Designing a minibinder against a bacterial TrfB repressor domain protein

The target, a TrfB transcriptional repressor domain-containing protein: MTEKQFEALAKLIRLRGGVSQEAARLVLVEGRQQVEVAAVLNTTPQAVANVIRRCKTAIELAKTVSDEPDER

The starting design, a 90-residue minibinder: SEEEIEELRKVIREIYEREIAEAIKNGEDPEEVPADVLAEAVRKFKSIFSAREILKVHHEVAVEVLKELGLTYDMTEEEMLDLMKAIVNN

Predicted structure:
Amino acid sequence: MTEKQFEALAKLIRLRGGVSQEAARLVLVEGRQQVEVAAVLNTTPQAVANVIRRCKTAIELAKTVSDEPDER
Amino acid sequence: SEEEIEELRKVIREIYEREIAEAIKNGEDPEEVPADVLAEAVRKFKSIFSAREILKVHHEVAVEVLKELGLTYDMTEEEMLDLMKAIVNN
Repeated sequence: MTEKQFEALAKLIRLRGGVSQEAARLVLVEGRQQVEVAAVLNTTPQAVANVIRRCKTAIELAKTVSDEPDER
Repeated sequence: SEEEIEELRKVIREIYEREIAEAIKNGEDPEEVPADVLAEAVRKFKSIFSAREILKVHHEVAVEVLKELGLTYDMTEEEMLDLMKAIVNN
């Protein structure tokens, strides 16, 4: 995904900077592996997997909602 | 109908209570909960309600639930829609 798409995602799920937001960016925008990102940011693979799960849930939500016509 | 809307509100409230309790137990920030709650509500109710109806009820519950925690939910349903559209568009 692009940097602009990621910025919207981070706002939607309220990532407020820090390690979780940077971990998600490195995986989703730069395409890095979760294990690599955990090592680089000195955090756990579990923490990276958790934020990626939240991101993927929100992406799926956005796709579902965006497929519906606007009623008002 | 009013009965269906009230059931939707009740279920969203129950999801919020569960997710906030889990976030607090895990040392996570409860302000991050609303998107996960909305996602579950959409999955459960998309066959009965439009996404717009679910978003409206979700916003009402989010304001109420976060206020009970001494927090402010300042994201409007239109802002959430705009963000979701930005996520899926290039």

The site on the target combined a largely nonpolar helical surface (A8, L9, L12, I13, I59, L61, A62, V65) with a charged rim, including R14, R16, R54 and E68. The binder laid helices 2 and 4 across the nonpolar part and met the arginines with acidic residues.

All structures and outcomes here were computed, not measured. Each candidate was built on the running best. Substituted positions always belong to the binder, and the residues they contact belong to the target.

1. The first candidate combined L83I and V88K in helix 4, where L83 had rested against A8, K11 and L12, and V88 against A62 and K63. Its predicted affinity came out behind the starting design's. I83 kept the same partners, while K88 moved to S66 and formed a salt bridge with D67. The new charge pair may have been poor compensation for the lost packing, though either substitution could have been responsible.

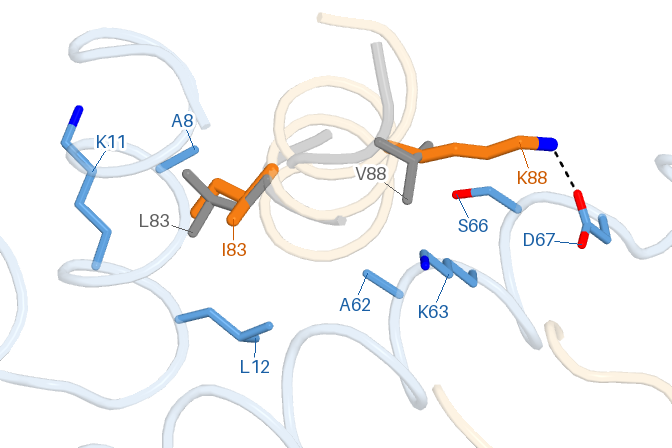
V88K and L83I near target A8, K11, L12, A62, K63, S66 and D67, with old side chains gray, new ones orange and target residues blue. Only one of the repeated predictions is pictured each time, with dashes for its possible hydrogen bonds; some don't hold up in repeat predictions, and the text doesn't count them.

2. Next came V42R and D74W. V42, in helix 2, had contacted L61 and T64, and the loop residue D74 had paired with R14. The prediction marked this pair as strongly affinity-reducing. R42 retained only L61, W74 merely grazed R14, and binder E32 lost contacts with R14 and R54. Placing a charge beside a leucine while giving up a salt bridge was plausibly costly.

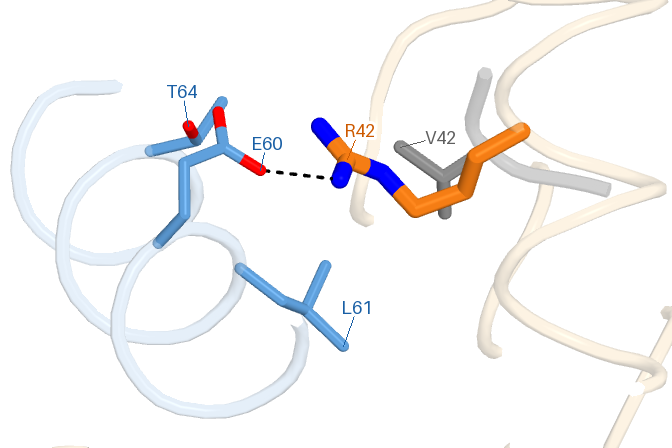
V42R near target E60, L61 and T64, with the old binder laid onto the new pose.

3. A35F and L38P altered two helix 2 residues that had touched I13 and L61, respectively. Against the target, this form was predicted to perform worse than the running best. F35 reached L12, I13, A58 and L61, and P38 stayed on L61, but binder V42 lost its hold on L61 and T64. The bulky ring or the helix-disrupting proline may have unseated the helix.

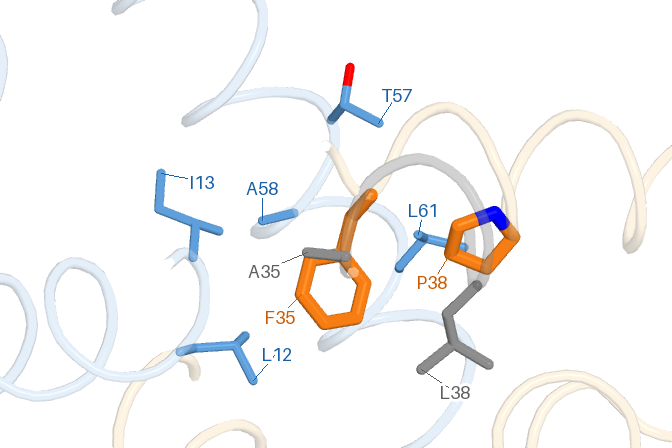
A35F and L38P near target L12, I13, T57, A58 and L61.

4. This candidate carried A51S and K85R. A51, in helix 3, had lain against V65 and E68, with a hydrogen bond from its backbone to E68; K85 had only brushed S66. The variant performed better in the prediction and became the running best. S51 kept the V65 contact and the backbone bond, and added a side-chain hydrogen bond to E68. Since R85 remained peripheral, the serine hydroxyl was the likelier contributor, although it was not tested alone.

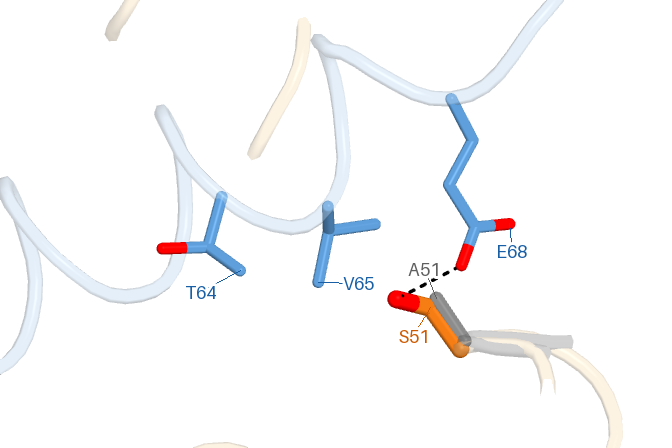
A51S near target T64, V65 and E68.

5. D74R reversed the charge of a residue paired with R14, and A86M lengthened one that had scarcely reached Q5 and A8. Computed affinity fell behind the running best. M86 settled against A8, but R74 found no lasting partner. A positive charge probably suited this arginine-rich edge poorly.

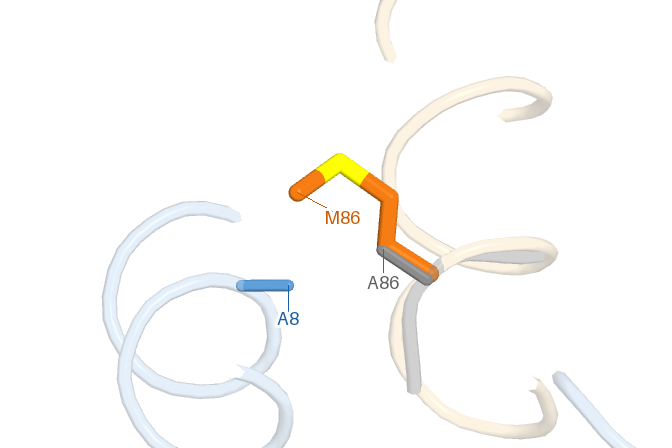
A86M beside target A8.

6. K46A was paired with M84V. K46 had just skimmed T64, whereas M84, in helix 4, had spanned L12, L61, A62 and V65. The modelled effect was a large loss of affinity. A46 made no stable contact, and V84 reached only A62 and V65. Valine was probably too short to bridge the target's two helices as methionine had.

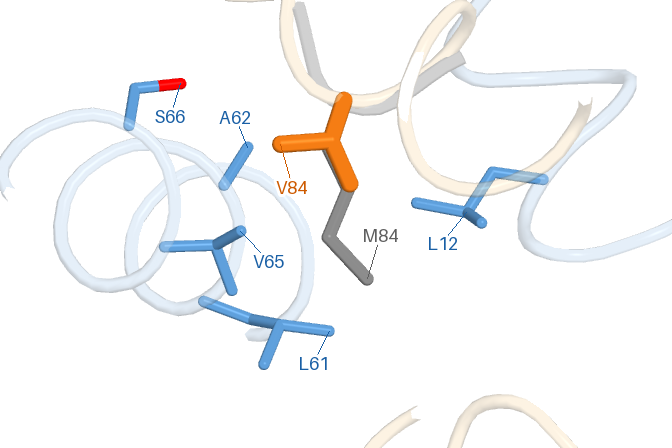
M84V near target L12, L61, A62, V65 and S66.

7. D29E, M84W and I87M came together. D29 had formed a salt bridge with R16, M84 had occupied the nonpolar center, and I87 had nestled among A8, L9, L12, I59 and A62. This form was predicted to perform far worse than the running best. Its placement on the target was too uncertain for contacts to be read. Crowding by tryptophan was one possible cause, but only a conjecture.

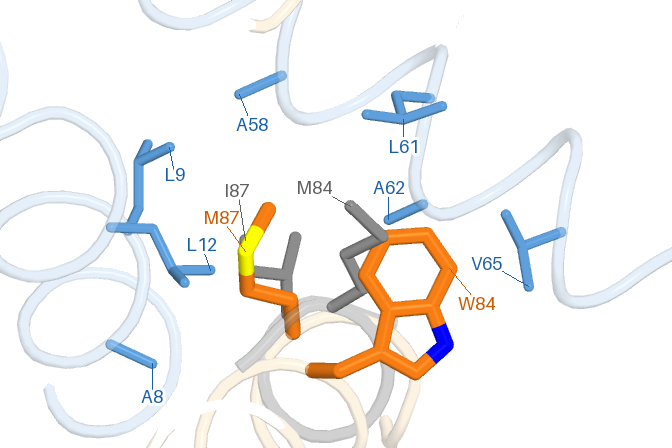
I87M and M84W near target A8, L9, L12, A58, L61, A62 and V65.

8. The next candidate joined A35I, at the I13 contact, with M84N, between L12, L61, A62 and V65. It performed far worse in the computed comparison. I35 added L12, R54 and A58, but N84 lost L12 and L61, just as valine had. A short, polar amide seemed ill suited to this hydrophobic spot, although the larger residue at 35 may have shared the blame.

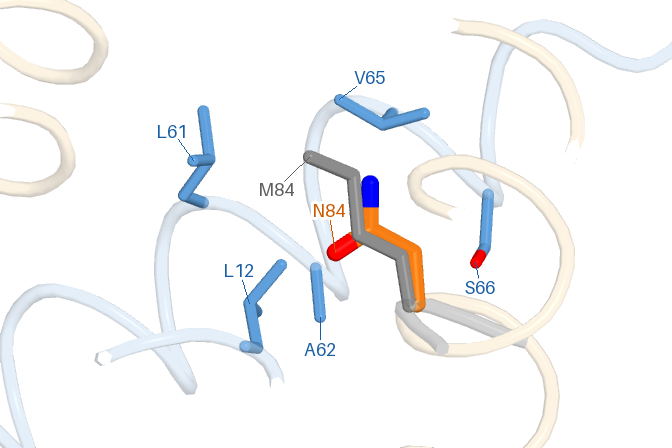
M84N near target L12, L61, A62, V65 and S66.

9. D29P, R43M and L83M replaced the salt-bridge partner of R16, a residue at the fringe of T57, and the leucine on A8, K11 and L12. Predicted affinity came out about even, and the running best stayed. M83 preserved all three partners, while P29 and M43 had none. Binder E31 also lost its bridge to R16, suggesting that these charge pairs were dispensable, or were offset by new backbone hydrogen bonds from binder T72 and N89.

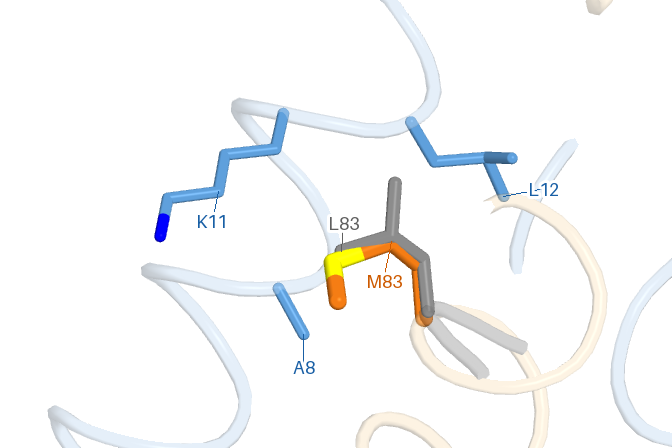
L83M near target A8, K11 and L12.

10. E28D, A35V and N90H followed. E28 had lightly touched N50, A35 had sat against I13, and N90 had grazed T2 and Q5. The set was predicted to reduce affinity. D28 and H90 drifted out of contact, while V35 added L12 and A58. Once again, enlarging position 35 brought extra contacts in a poorer candidate, hinting that alanine fitted best, though the other substitutions clouded that reading.

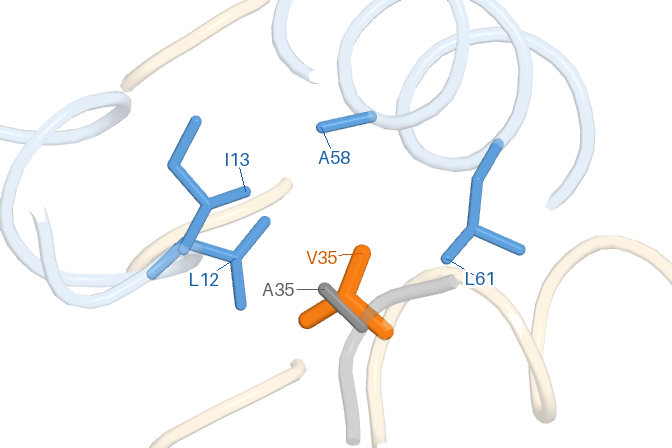
A35V near target L12, I13, A58 and L61.

11. This candidate combined L38T, R52T and I87L. L38 had leaned on L61, R52 had hardly reached E68, and I87 had sat among A8, L9, L12, I59 and A62. The modelled complex fared worse than the running best. T38 kept L61 and T52 lost touch. L87 contacted Q5, L9 and I59 but gave up A8, L12 and A62, so isoleucine's branching may have matched the hollow more closely.

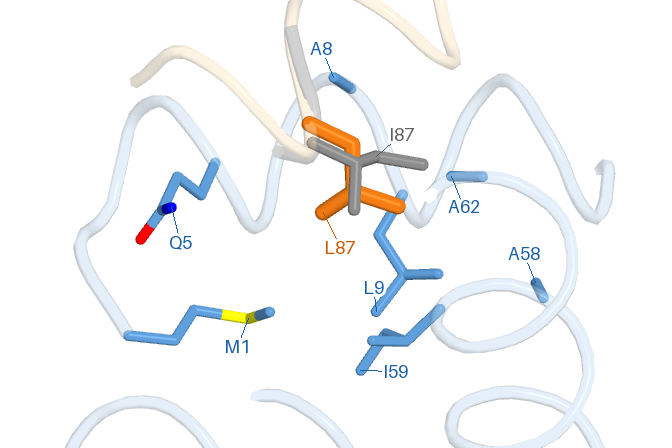
I87L near target Q5, A8, L9, I59 and A62.

12. Y73F removed the hydroxyl from a loop residue lying against R14, and M80I shortened a helix 4 residue on L12. The variant was predicted to perform better and became the running best. F73 stayed against R14, while I80 made only light contact with L12. Elsewhere, binder E31 and D36 gained salt bridges to R14 and R54, and binder M75 reached R14. The substituted residues' own contacts did not explain the gain, which may have come from resettling around the arginines.

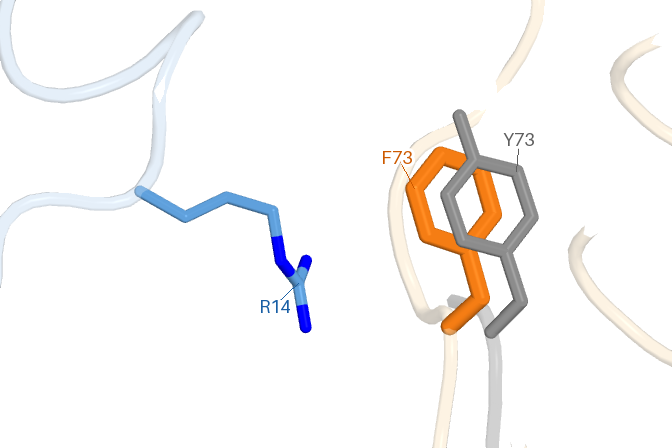
Y73F beside target R14.

13. M84L changed the residue spanning L12, L61, A62 and V65, and N90Q changed the terminal residue near Q5. Computed affinity came out about level, so neither was kept. L84 held all four partners, and Q90 remained marginal. Leucine apparently supplied the nonpolar reach that valine and asparagine had lacked, without tryptophan's bulk.

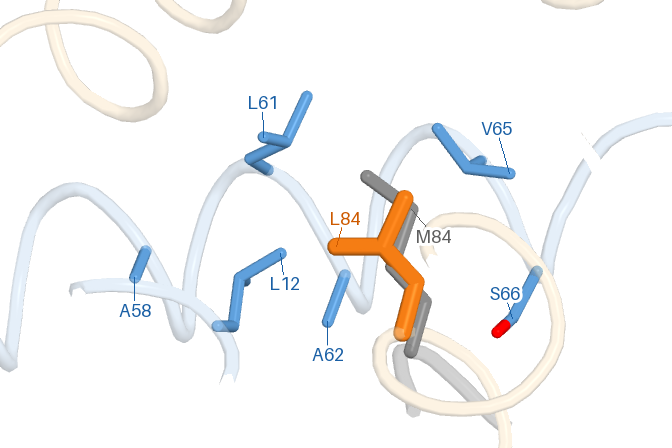
M84L near target L12, A58, L61, A62, V65 and S66.

14. E28Q and E31N removed two negative charges. E28 had brushed N50; E31 had formed salt bridges with R14 and R16, plus a hydrogen bond from its backbone to R14. The pair was predicted to be roughly affinity-neutral and was not carried forward. Q28 only skimmed N50 and R54, while N31 kept the backbone bond and added a side-chain hydrogen bond to R14. A neutral amide seemed able to stand in for the charge.

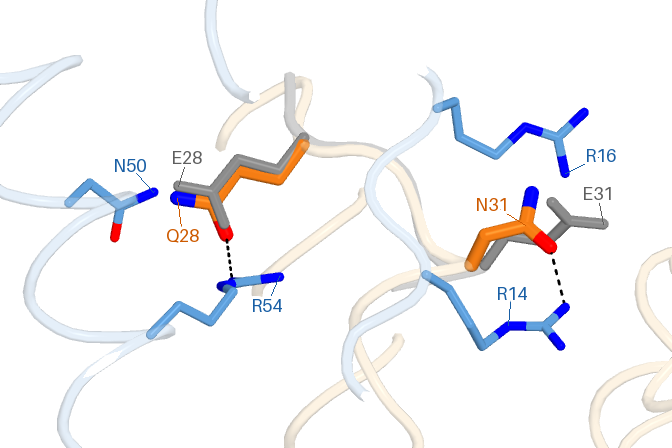
E31N and E28Q near target R14, R16, N50 and R54.

15. E31N returned, now with M75Q and E77A. E31 had paired with R14 and R16, M75 had touched L12 and R14, and E77 had had no regular partner. This form performed better in the prediction and became the running best. N31 hydrogen-bonded to both the side chain and backbone of R14 and lay against R14 and R16. Q75 bonded to the backbone of K11 and stayed against R14, while A77 made no contact. Binder E28 engaged N50 and R54, although binder D74 lost its bridge to R14. The two amides probably complemented the exposed backbone here, but no single substitution could be credited.

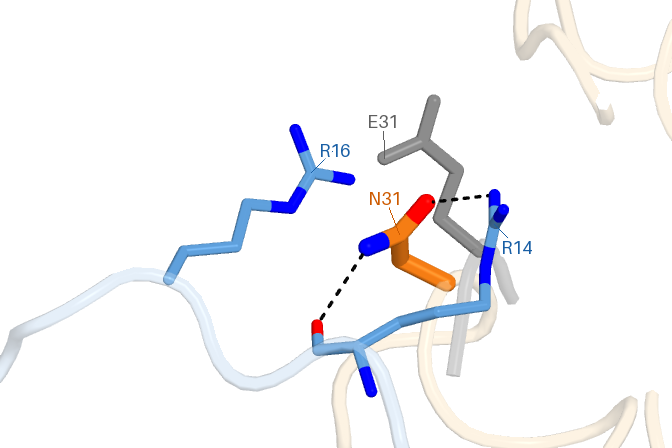
E31N near target R14 and R16.

16. L81N and A86D put polar groups into helix 4, where L81 had scarcely touched V65, and A86 had scarcely touched Q5 and A8. Predicted affinity came out behind. Both new residues remained marginal, but binder I87 lost I59 and binder N89 lost its backbone bond to Q5. Asparagine and aspartate are poor helix formers and may have loosened this helix.

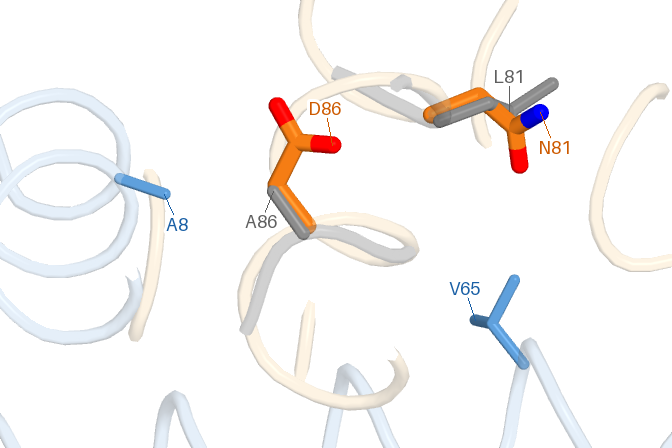
A86D and L81N near target A8 and V65.

17. S50R and N90H replaced a loop residue resting on R72 and the terminal residue near T2 and Q5. The prediction was essentially affinity-neutral, and the running best stood. R50 exchanged R72 for a salt bridge with D70, H90 only grazed Q5, and binder M84 lost L12. A charge pair with the target's exposed tail may have been worth little.

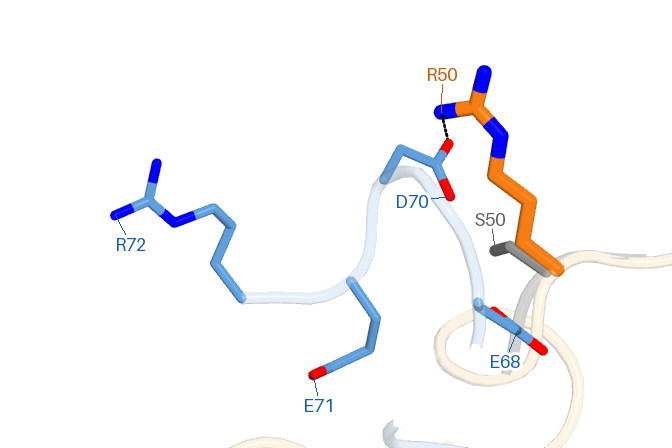
S50R near target E68, D70, E71 and R72.

18. D36S was combined with L83F. D36 had formed salt bridges with R53 and R54, and L83 had covered A8, K11 and L12. The modelled performance was on a par with the running best, which was retained. S36 only brushed R54 and T57, but binder E28 picked up R53, perhaps compensating. F83 kept K11 and L12, suggesting room for a larger nonpolar side chain.

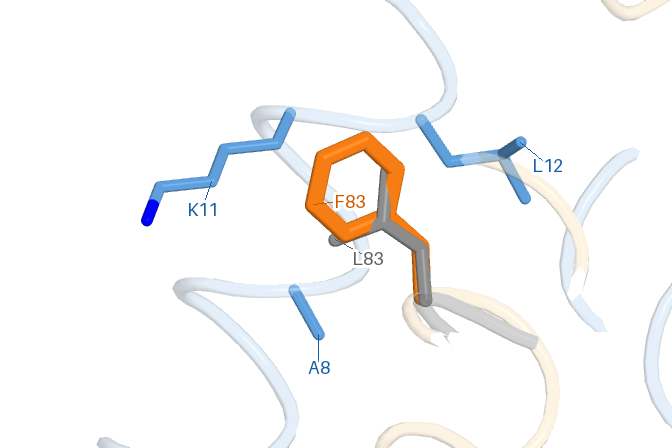
L83F near target A8, K11 and L12.

19. P34Y, A39Y and N90Q altered residues that had lain against R14, against L61, and loosely near T2 and Q5, respectively. This variant was predicted to perform far worse. Y34 stayed on R14, Y39 spread over T57, E60 and L61, and Q90 lost contact. Binder N31 lost its backbone-involving hydrogen bonds with R14, and binder E28 no longer rested on N50. The two large rings probably displaced helix 2.

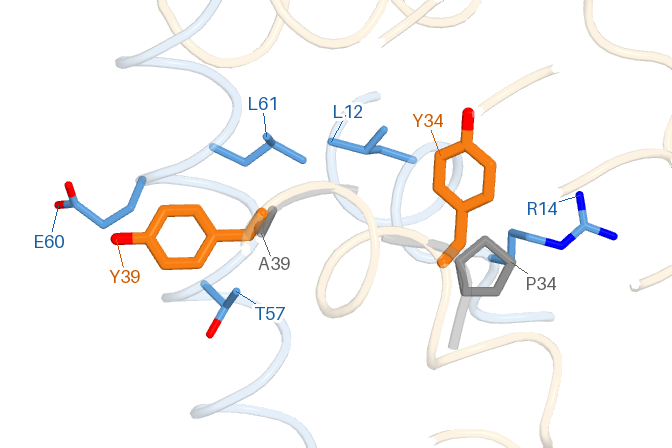
A39Y and P34Y near target L12, R14, T57, E60 and L61.

The overall best was candidate 15, which carried E31N, A51S, Y73F, M75Q, E77A, M80I and K85R. It was predicted to bind far better than the starting design, with a confidently modelled interface.

Its sequence: SEEEIEELRKVIREIYEREIAEAIKNGEDPNEVPADVLAEAVRKFKSIFSSREILKVHHEVAVEVLKELGLTFDQTAEEILDLMRAIVNN

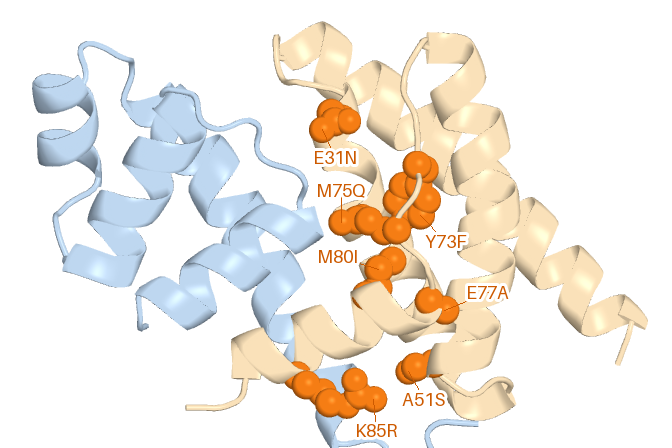
The final complex, with the target pale blue, the binder pale orange and side chains that differ from the start as orange spheres.

For this target, the predictions favored a closely fitted nonpolar core. Binder position 84 did best with methionine or leucine, long enough to span target L12, L61, A62 and V65. Isoleucine suited position 87, and valine at 88 covered target A62 and K63. Position 83 was more forgiving, accepting leucine, methionine or phenylalanine. On helix 2, the favored designs kept small alanines at 35 and 39, with L38 and V42 against target L61.

At the rim, the predictions favored well-placed hydrogen bonds: serine at 51 for target E68, asparagine at 31 for target R14, and glutamine at 75 for the backbone of target K11, with binder F73 lying against R14. Acidic binder residues at 28, 29, 32 and 36 faced the target's arginines, though individual salt bridges often appeared replaceable.

The predictions argued against short, polar or very bulky residues at 84, larger side chains at 34, 35 and 39, proline or arginine in helix 2's nonpolar face, arginine or tryptophan at 74, and poor helix formers in helix 4. Because substitutions always came in groups, these preferences remained inferences, and extra contacts alone were no guide to a better predicted binder.